Target, VRR-NUC domain-containing protein (possibly one domain of it): MTTIKEKIPSEHHEQALFVQWFRRTYPGVLIHSIPNGGHRSKSAAVALKVEGTVAGIPDLFIPAWRLWIEMKRIKGGIVSPDQKKIIEYLKSVGYQVIVCKGFLHAKEQIEQFDVKK

Starting antibody Fv, VH and VL: VH: EVQLQESGPSLVKPSQTLSLTCSVTGDSVTSKGWSWIRKFPGNKLEYMGYISKYGVTVYHPSLKSRISITRDTSKNQYYLQLNSVTTEDTATYYCASLDGDVWGAGTTVTVSS VL: DIVLTQSPATLSVTPGDSVSLSCRASQSVIKFFHWYQQKSHESPRLLIKYANVRESGIPSRFSGSGSGTDFTLSINSVETEDFGMYFCQQFTWNSDTFGGGTKLEIK

Computed backbone of the complex, before any changes:
Amino acid sequence: MTTIKEKIPSEHHEQALFVQWFRRTYPGVLIHSIPNGGHRSKSAAVALKVEGTVAGIPDLFIPAWRLWIEMKRIKGGIVSPDQKKIIEYLKSVGYQVIVCKGFLHAKEQIEQFDVKK
Amino acid sequence: EVQLQESGPSLVKPSQTLSLTCSVTGDSVTSKGWSWIRKFPGNKLEYMGYISKYGVTVYHPSLKSRISITRDTSKNQYYLQLNSVTTEDTATYYCASLDGDVWGAGTTVTVSS
Amino acid sequence: DIVLTQSPATLSVTPGDSVSLSCRASQSVIKFFHWYQQKSHESPRLLIKYANVRESGIPSRFSGSGSGTDFTLSINSVETEDFGMYFCQQFTWNSDTFGGGTKLEIK
Repeated sequence: MTTIKEKIPSEHHEQALFVQWFRRTYPGVLIHSIPNGGHRSKSAAVALKVEGTVAGIPDLFIPAWRLWIEMKRIKGGIVSPDQKKIIEYLKSVGYQVIVCKGFLHAKEQIEQFDVKK
Repeated sequence: EVQLQESGPSLVKPSQTLSLTCSVTGDSVTSKGWSWIRKFPGNKLEYMGYISKYGVTVYHPSLKSRISITRDTSKNQYYLQLNSVTTEDTATYYCASLDGDVWGAGTTVTVSS
Repeated sequence: DIVLTQSPATLSVTPGDSVSLSCRASQSVIKFFHWYQQKSHESPRLLIKYANVRESGIPSRFSGSGSGTDFTLSINSVETEDFGMYFCQQFTWNSDTFGGGTKLEIK
């Protein structure tokens, strides 16, 4: 095979870019990450589950905007069944939830987001 | 199409306040953040500060004691005030969008007796 | 402040040459990094945003690479309209600084 595949940035990388951009663009507006993934031992993963982590909870929350954000890779990101259930629940209790495929998509979505209700 | 235009004096005396206006057309001044940037003789660029879409200001630490950035939503403009100027404040002043994709043409300000 | 060091200060080339411009940050800026072009008597023009994303309307001969501290702007087959000043910018954590510029001039 002569084609060199481009590396696809991880969703952690894209999330970090987005959070930095958000903090610069909206100083004073809190954005909070939810620790719900990453490499962990089985004992650490079990401890987090008993401490209240929930499979499928979105990655980021902006309290003042009542907005949850799920960050996916630029390509190949899929909303799992657990994520879909949690997203539907959050919407049913009055939050907005967006699913973004990378930093640039998230930036565009946030720039279009209407905070006034 | 978003356009930015700087206006203000071309000559200011030392110790006075430099006041510049940026007029925004094609977009609302409250739709995004807006910056002031200056270019000194010798091609050195300095980021002075910005005002967010919600009116929160962020200033370069070296200017914090004498800079003010404000806006007027009814006129769709934002402003720079720089107090106590010296000849070292002689520069071309630009307004720009926070993302850097839109710039004004720049206005040259000379600080001289 | 984070210092951006651009090299070379001047680059003399013939149209059709391919060139690389360097910008080095004194500490990591991840990808919060832009490239601008400024021609004589014009305002700066955004070329490359977030280290490697070409701005809309910028010719494909321009590309950016790097992350962290070492960044490169590449121009494949320089055209006569490309001569001018090139600046890098970083904007991390309430720090926003520009490099000293690289002048691209005709040989």

Residues are numbered sequentially along each chain as shown, not by an antibody scheme. The structures and the changes in binding described here are all computed by a model; no laboratory has measured them.

The starting Fv sits on target helix residues Leu17, Gln20, Arg23, Arg24 and Thr25, the loop residues Tyr26 and Pro27, and a second helical stretch with Phe103, Leu104, Lys107 and Glu111. VH covers the loop mainly through CDR-H2, and its CDR-H3 Asp99 forms a salt bridge with target Lys107. VL covers the helices, with Phe32 on Leu17 and Gln20, Tyr50 on Phe103 and Leu104, and Asp96 in a salt bridge with Arg24. Each candidate below changes the best design so far.

## Candidate 1: VL 92 and 93

Two CDR-L3 substitutions come together: VL threonine 92 to alanine and VL tryptophan 93 to aspartate. Thr92 lightly contacts target Gln20, while Trp93 lies against target Arg23. Does the pair help?

Prediction: the pair is predicted to boost binding, and both substitutions are carried forward. Ala92 now makes a backbone hydrogen bond to Gln20, and Asp93 sits lightly by Arg24, though VH Leu98 loses its packing there. A negative charge near two arginines is a likely benefit, but the pair does not isolate it.

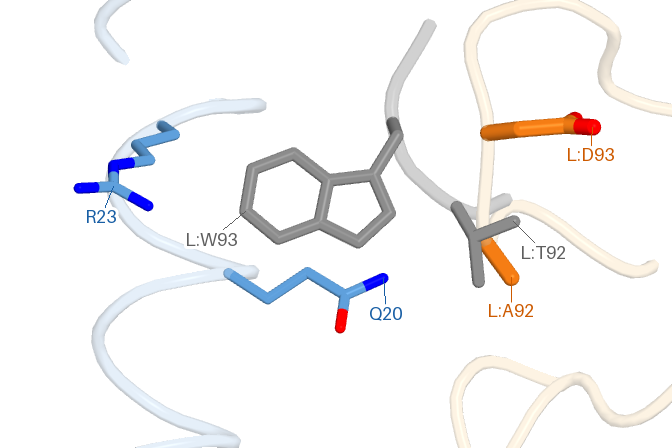
VL Thr92 to Ala and Trp93 to Asp near target Gln20 and Arg23, with old side chains gray, new ones orange and target residues blue. The close-ups each come from a single predicted structure, whose polar contacts are dashed; only those that persist from model to model count as bonds in the text.

## Candidate 2: VL 32

VL phenylalanine 32 to methionine is a single substitution in CDR-L1. Phe32 packs against target Leu17, Gln20 and Trp21. Can a flexible, unbranched side chain replace the ring?

Prediction: methionine outperforms phenylalanine in silico and joins the best design so far. Met32 keeps Gln20 and Trp21; VL Lys31 now packs on Leu17, and VH Tyr47 hydrogen-bonds to Arg24. The Ala92 backbone bond to Gln20 disappears. Perhaps methionine's flexibility suits this mixed surface.

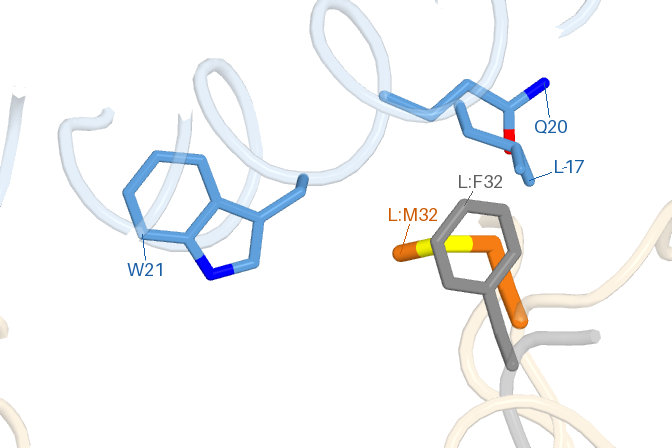
VL Phe32 to Met beside target Leu17, Gln20 and Trp21.

## Candidate 3: VH 52, VL 50 and VL 93

Three substitutions arrive at once: VH serine 52 to arginine, VL tyrosine 50 to leucine and VL aspartate 93 to serine. Ser52 packs on target Pro27, Tyr50 on Phe103, Leu104 and Lys107, and Asp93 lies lightly by Arg24. Is the trio tolerated?

Prediction: predicted affinity decreases greatly, so the best design so far stands. The model finds no reliable placement for this Fv, leaving no new contacts to read. Losing Asp93's negative charge near Arg24 may contribute, but the three effects cannot be separated.

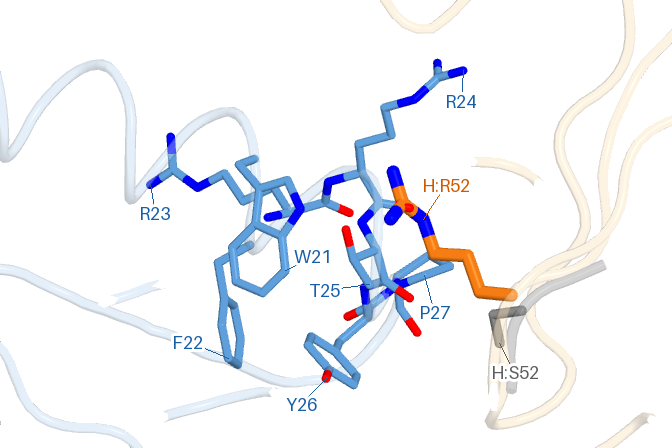
VH Ser52 to Arg, laid onto the earlier design's pose, near target Trp21 through Pro27.

## Candidate 4: VL 32 again

VL methionine 32 to tyrosine puts a ring back where Met32 packs on target Gln20 and Trp21. Will an aromatic side chain with a hydroxyl serve here?

Prediction: this lone substitution is predicted to be very harmful, and methionine stays. The model cannot place the complex with confidence. Since phenylalanine is workable in the starting design, the added polar hydroxyl is a reasonable suspect.

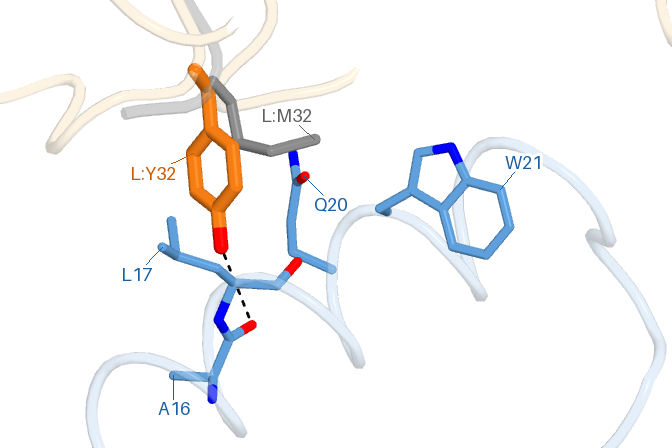
VL Met32 to Tyr near target Ala16, Leu17, Gln20 and Trp21.

## Candidate 5: VL 50 and 53

In CDR-L2, VL tyrosine 50 becomes arginine and VL valine 53 becomes tyrosine. Tyr50 packs on target Phe103, Leu104 and Lys107; Val53 packs on Leu104. Does this patch accept charge and bulk?

Prediction: the pair underperforms in silico by a wide margin, and neither substitution is kept. No dependable arrangement emerges. Arginine would bring positive charge towards Lys107, a likely penalty, though the tyrosine at 53 may share the blame.

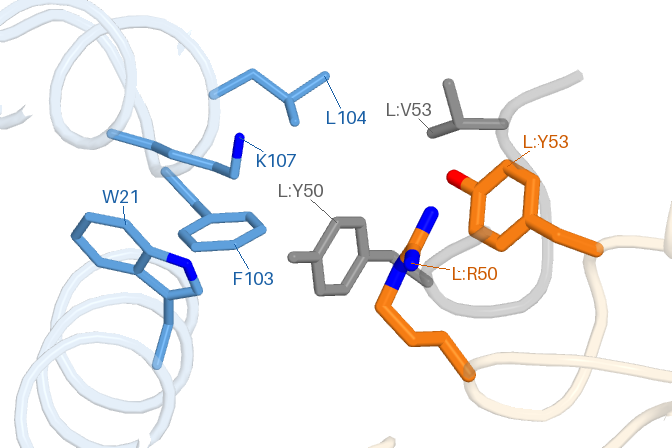
VL Tyr50 to Arg and Val53 to Tyr near target Trp21, Phe103, Leu104 and Lys107.

## Candidate 6: VH 52 and 99

VH serine 52 to tyrosine is paired with VH aspartate 99 to asparagine. Ser52 rests on target Pro27. Asp99 forms a salt bridge with Lys107, although it also lies near the like-charged Glu111. What happens when one side chain grows and the other loses its charge?

Prediction: binding is predicted to diminish sharply, leaving the best design so far as it was. Again the model gives no trustworthy pose. Crowding by tyrosine at 52 is one possibility, but the pair cannot show which substitution matters.

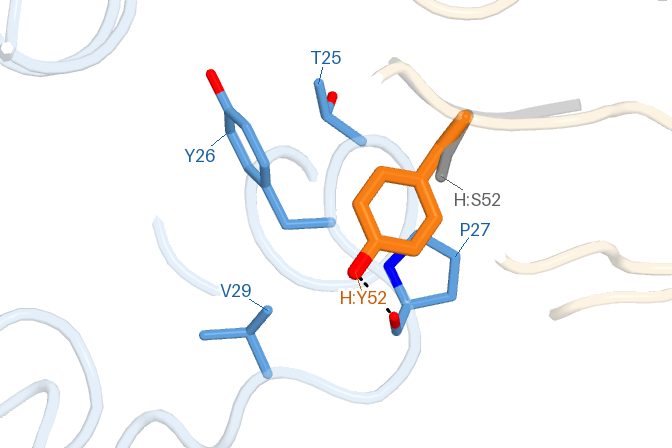
VH Ser52 to Tyr near target Thr25, Tyr26, Pro27 and Val29.

## Candidate 7: VH 54, VH 99 and VL 92

Three substitutions combine: VH tyrosine 54 to asparagine, VH aspartate 99 to glutamate and VL alanine 92 to threonine. Tyr54 packs on target Tyr26 and Trp65, Asp99 pairs with Lys107, and Ala92 lightly contacts Gln20. Is the exchange worthwhile?

Prediction: the trio is predicted to be helpful, and all three substitutions are carried forward. Glu99 hydrogen-bonds to Trp21 instead of pairing with Lys107, and still lies near Glu111. Asn54 and Thr92 make only light contacts. Elsewhere, VH Lys53 gains a salt bridge with Asp114, and VL Asp93 hydrogen-bonds to Gln20 through both backbone and side chain. These new polar contacts probably help, but no single substitution earns the credit.

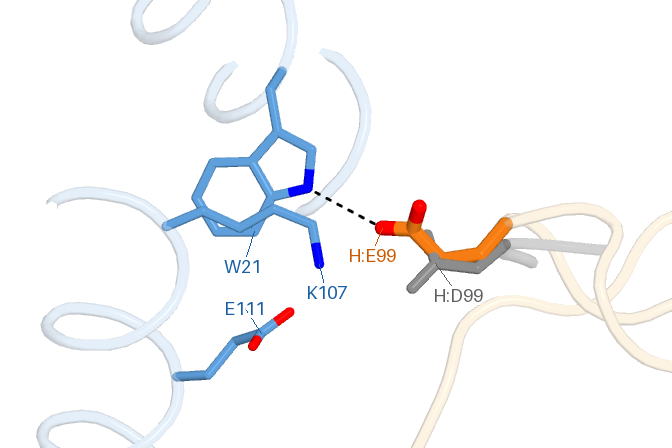
VH Asp99 to Glu near target Trp21, Lys107 and Glu111.

## Candidate 8: VH 98

VH leucine 98 to tyrosine changes CDR-H3, where Leu98 packs on target Arg24. Is a larger, polar-tipped ring an improvement?

Prediction: predicted affinity decreases, and leucine remains. Tyr98 does gain hydrogen bonds, from its backbone to Arg24 and from its side chain to Thr25, which it also packs against. However, Glu99 loses its bond to Trp21 and Asp93 its backbone bond to Gln20. The larger side chain may disturb these neighbors.

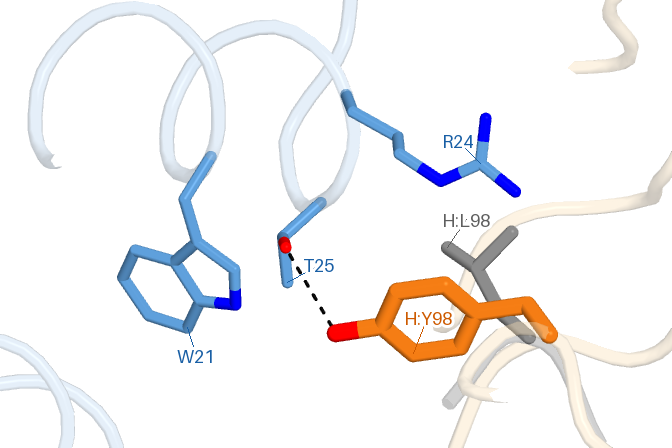
VH Leu98 to Tyr near target Trp21, Arg24 and Thr25.

## Candidate 9: VH 50

VH tyrosine 50 to histidine alters CDR-H2. Tyr50's side chain hydrogen-bonds to the backbone of target Arg24 and packs on that residue. How much does this contact matter?

Prediction: the substitution is predicted to be harmless, with no real change, so tyrosine is retained. His50 only lightly contacts Arg24. The contacts do not explain why the apparent loss costs so little.

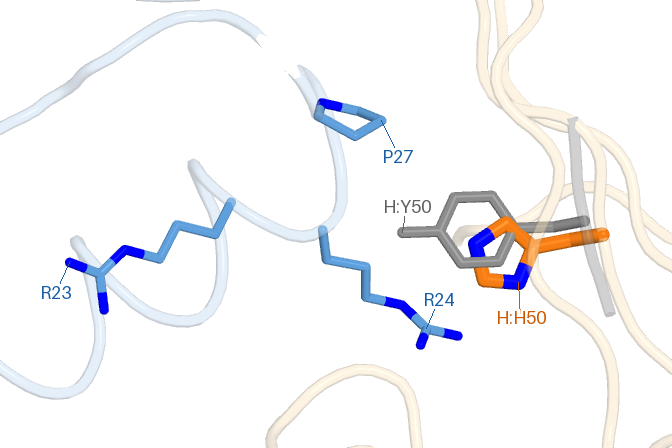
VH Tyr50 to His near target Arg23, Arg24 and Pro27.

## Candidate 10: VH 52 alone

VH serine 52 to phenylalanine tests this position by itself. Ser52 packs on target Pro27. Can a large aromatic side chain gain more from the proline?

Prediction: phenylalanine is predicted to be severely harmful, and serine stays. Phe52 packs on both Arg24 and Pro27, and Lys53 packs on Asp114, but Tyr50 loses its contacts with Arg24 and Lys53 its packing on Tyr26. Bulk at 52 probably crowds its neighbors.

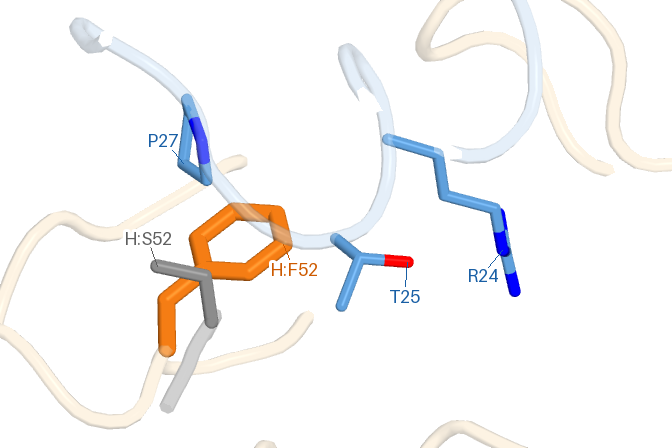
VH Ser52 to Phe near target Arg24, Thr25 and Pro27.

## Candidate 11: VH 52 and VL 30

VH serine 52 to glutamate joins VL isoleucine 30 to methionine. Ser52 packs on target Pro27, and Ile30 on Ala16 and Leu17. Does a charge at 52 fare differently from a ring?

Prediction: the pair is predicted to diminish binding greatly, and is not adopted. Both new residues keep the old packing, yet Lys53 loses its salt bridge with Asp114 and Asp93 its hydrogen bonds to Gln20. Glu52 may compete for the positive charge of Lys53; methionine's share is unknown.

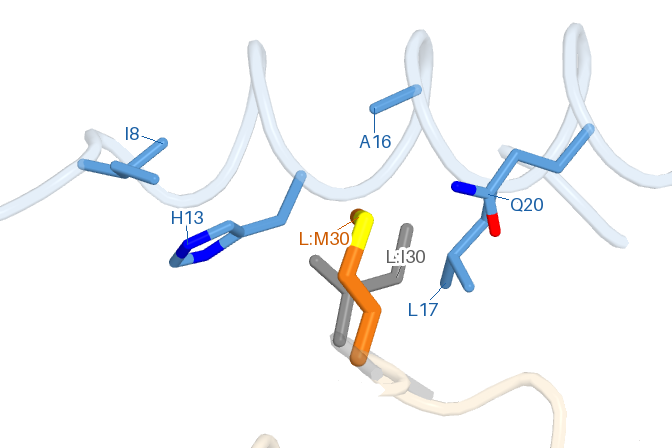
VL Ile30 to Met near target Ile8, His13, Ala16, Leu17 and Gln20.

## Candidate 12: VH 50 and 58

VH tyrosine 50 to tryptophan and VH valine 58 to leucine both enlarge side chains. Tyr50 bonds to and packs on target Arg24; Val58 packs on Pro27. Is there room?

Prediction: predicted affinity holds steady, so the best design so far keeps its original pair. Trp50 touches Arg24 only lightly, while Leu58 still packs on Pro27. Preserved greasy packing at 58 may help the pair remain neutral.

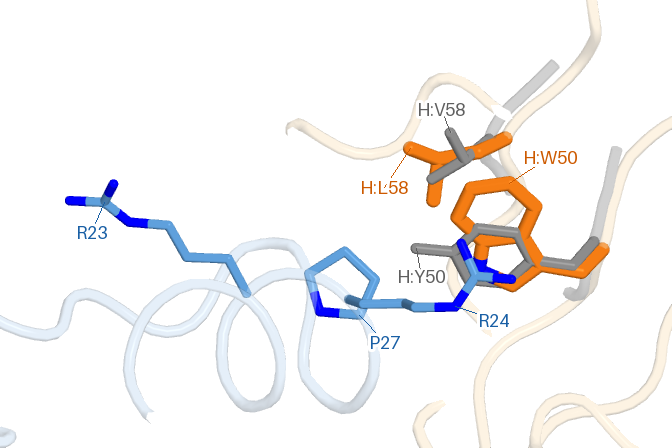
VH Tyr50 to Trp and Val58 to Leu near target Arg23, Arg24 and Pro27.

## Candidate 13: VH 98, VL 31 and VL 50

The substitutions are VH leucine 98 to valine, VL lysine 31 to serine and VL tyrosine 50 to phenylalanine. Leu98 packs on target Arg24, Lys31 on Leu17, and Tyr50 on Phe103 and Lys107. Can all three be swapped?

Prediction: the trio is neutral in silico and is not carried forward. Val98 and Phe50 keep the old packing, with Phe50 adding Trp21. Ser31 stays on Leu17 and hydrogen-bonds to His13, while Ile30 loses Leu17. Similar hydrophobic character at 98 and 50 likely explains the tolerance.

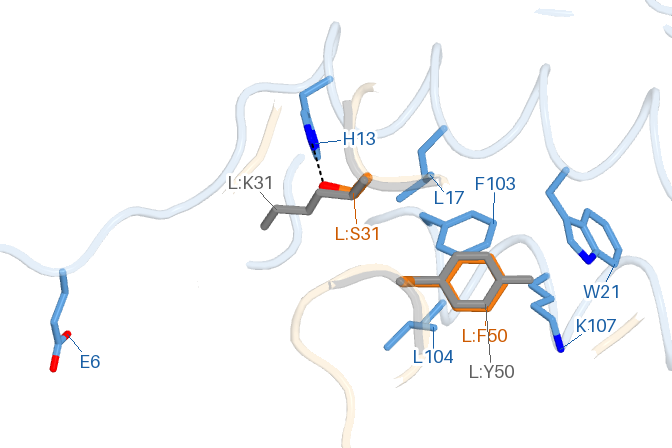
VL Tyr50 to Phe and Lys31 to Ser near target Glu6, His13, Leu17, Trp21, Phe103, Leu104 and Lys107.

## Candidate 14: VL 30 and 93

VL isoleucine 30 to leucine accompanies VL aspartate 93 to glutamate. Ile30 packs on target Ala16 and Leu17; Asp93 hydrogen-bonds to Gln20 through backbone and side chain. Does a longer acid gain anything?

Prediction: the pair neither boosts nor diminishes predicted binding, and the best design so far is unchanged. Leu30 keeps only Ala16. Glu93 retains the backbone bond and adds packing and a salt bridge with Arg23, but loses the side-chain bond to Gln20. Gains and losses plausibly cancel.

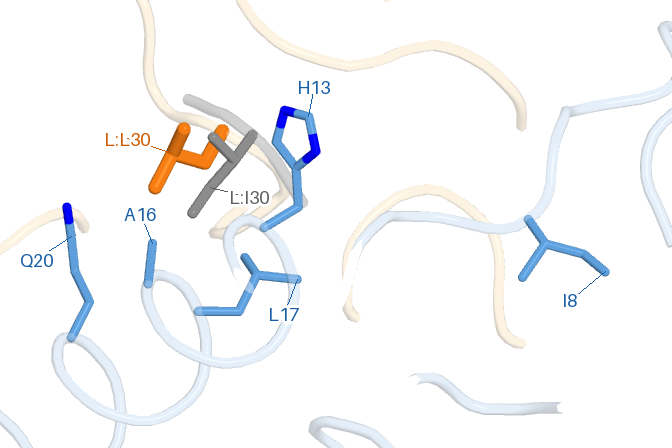
VL Ile30 to Leu near target Ile8, His13, Ala16, Leu17 and Gln20.

## Candidate 15: VH 50, VH 98 and VL 91

VH tyrosine 50 to tryptophan, VH leucine 98 to alanine and VL phenylalanine 91 to valine all fall around target Arg24, which each old residue packs against. Can one larger side chain offset two smaller ones?

Prediction: the trio is predicted to be strongly harmful and is set aside. Trp50 packs on Arg24 and Thr25, and Val91 packs on Arg24 with a backbone hydrogen bond, but Ala98 hardly reaches it. Lys53 loses Tyr26, and Asp93 its side-chain bond to Gln20. Reduced hydrophobic bulk at 98 and 91 is the likelier problem, though the two are not separated.

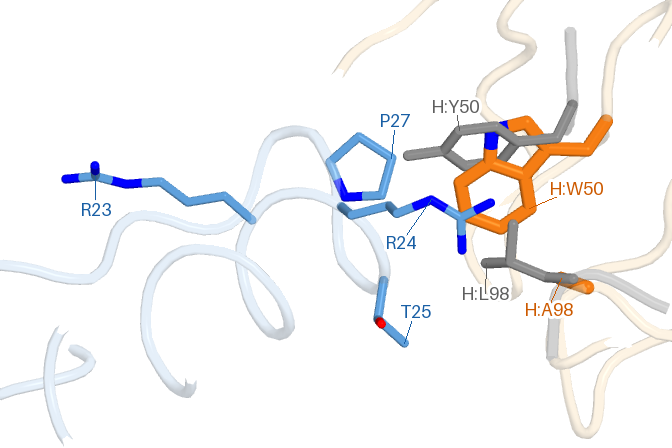
VH Tyr50 to Trp and Leu98 to Ala near target Arg23, Arg24, Thr25 and Pro27.

## Candidate 16: VH 99, VL 30 and VL 31

VH glutamate 99 to arginine reverses a charge, alongside VL isoleucine 30 to phenylalanine and VL lysine 31 to threonine. Glu99 hydrogen-bonds to target Trp21 near Glu111, Ile30 packs on Ala16 and Leu17, and Lys31 packs on Leu17. Does the reversal pay?

Prediction: the trio underperforms in silico by a large margin, and none of it is kept. Arg99 finds no lasting partner, Phe30 packs on His13 and Ala16, Thr31 makes light contacts with His13 and Leu17, and VL Tyr50 loses Lys107. The unreplaced bond to Trp21 may contribute, but the substitutions are not isolated.

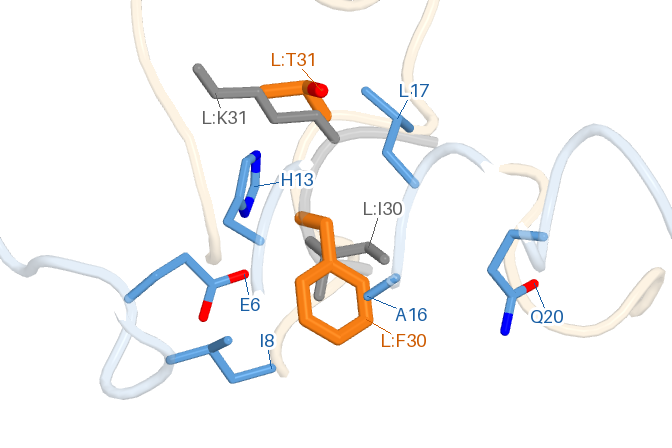
VL Ile30 to Phe and Lys31 to Thr near target Glu6, Ile8, His13, Ala16, Leu17 and Gln20.

## The final design

The overall best is the design from candidate 7. Relative to the start it carries VH Asn54 and Glu99 and VL Met32 and Asp93, with VL Thr92 restored. Its predicted binding is far stronger than the start's.

Final antibody Fv, VH and VL: VH: EVQLQESGPSLVKPSQTLSLTCSVTGDSVTSKGWSWIRKFPGNKLEYMGYISKNGVTVYHPSLKSRISITRDTSKNQYYLQLNSVTTEDTATYYCASLEGDVWGAGTTVTVSS VL: DIVLTQSPATLSVTPGDSVSLSCRASQSVIKMFHWYQQKSHESPRLLIKYANVRESGIPSRFSGSGSGTDFTLSINSVETEDFGMYFCQQFTDNSDTFGGGTKLEIK

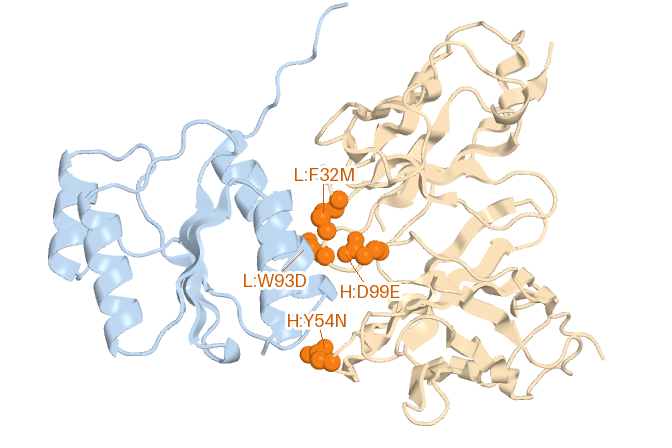
The whole final complex, with the target pale blue, the binder pale orange and side chains that differ from the start shown as orange spheres.

## What this target wants from a binder

The predictions favor a small residue at VH 52, over target Pro27. Phenylalanine alone is very harmful there, and arginine, tyrosine and glutamate all appear in failing combinations. Nearby, Lys53 is worth keeping for Tyr26 and Asp114. VH 50 is more forgiving: histidine is neutral alone, and tryptophan is neutral in one combination.

Around Arg24, the predictions favor medium-sized hydrophobic packing from VH Leu98, with valine tolerated in combination and tyrosine harmful alone. VL Phe91 and the salt bridge from VL Asp96 also support this area. At VH 99, glutamate belongs to the best design, while asparagine and arginine occur only in failing groups.

On the helices, VL 32 favors methionine over phenylalanine and strongly disfavors tyrosine. VL 50 appears to want an aromatic side chain against Phe103 and Lys107: phenylalanine is tolerated in combination, whereas leucine and arginine appear in failing ones. An acid at VL 93 suits Gln20 and the nearby arginines. At VL 30, isoleucine is the safe choice, and leucine is tolerated in combination.

Above all, the predictions advise against bulk or charge at VH 52 and a tyrosine at VL 32. Warnings drawn from grouped substitutions remain tentative until each is tested alone.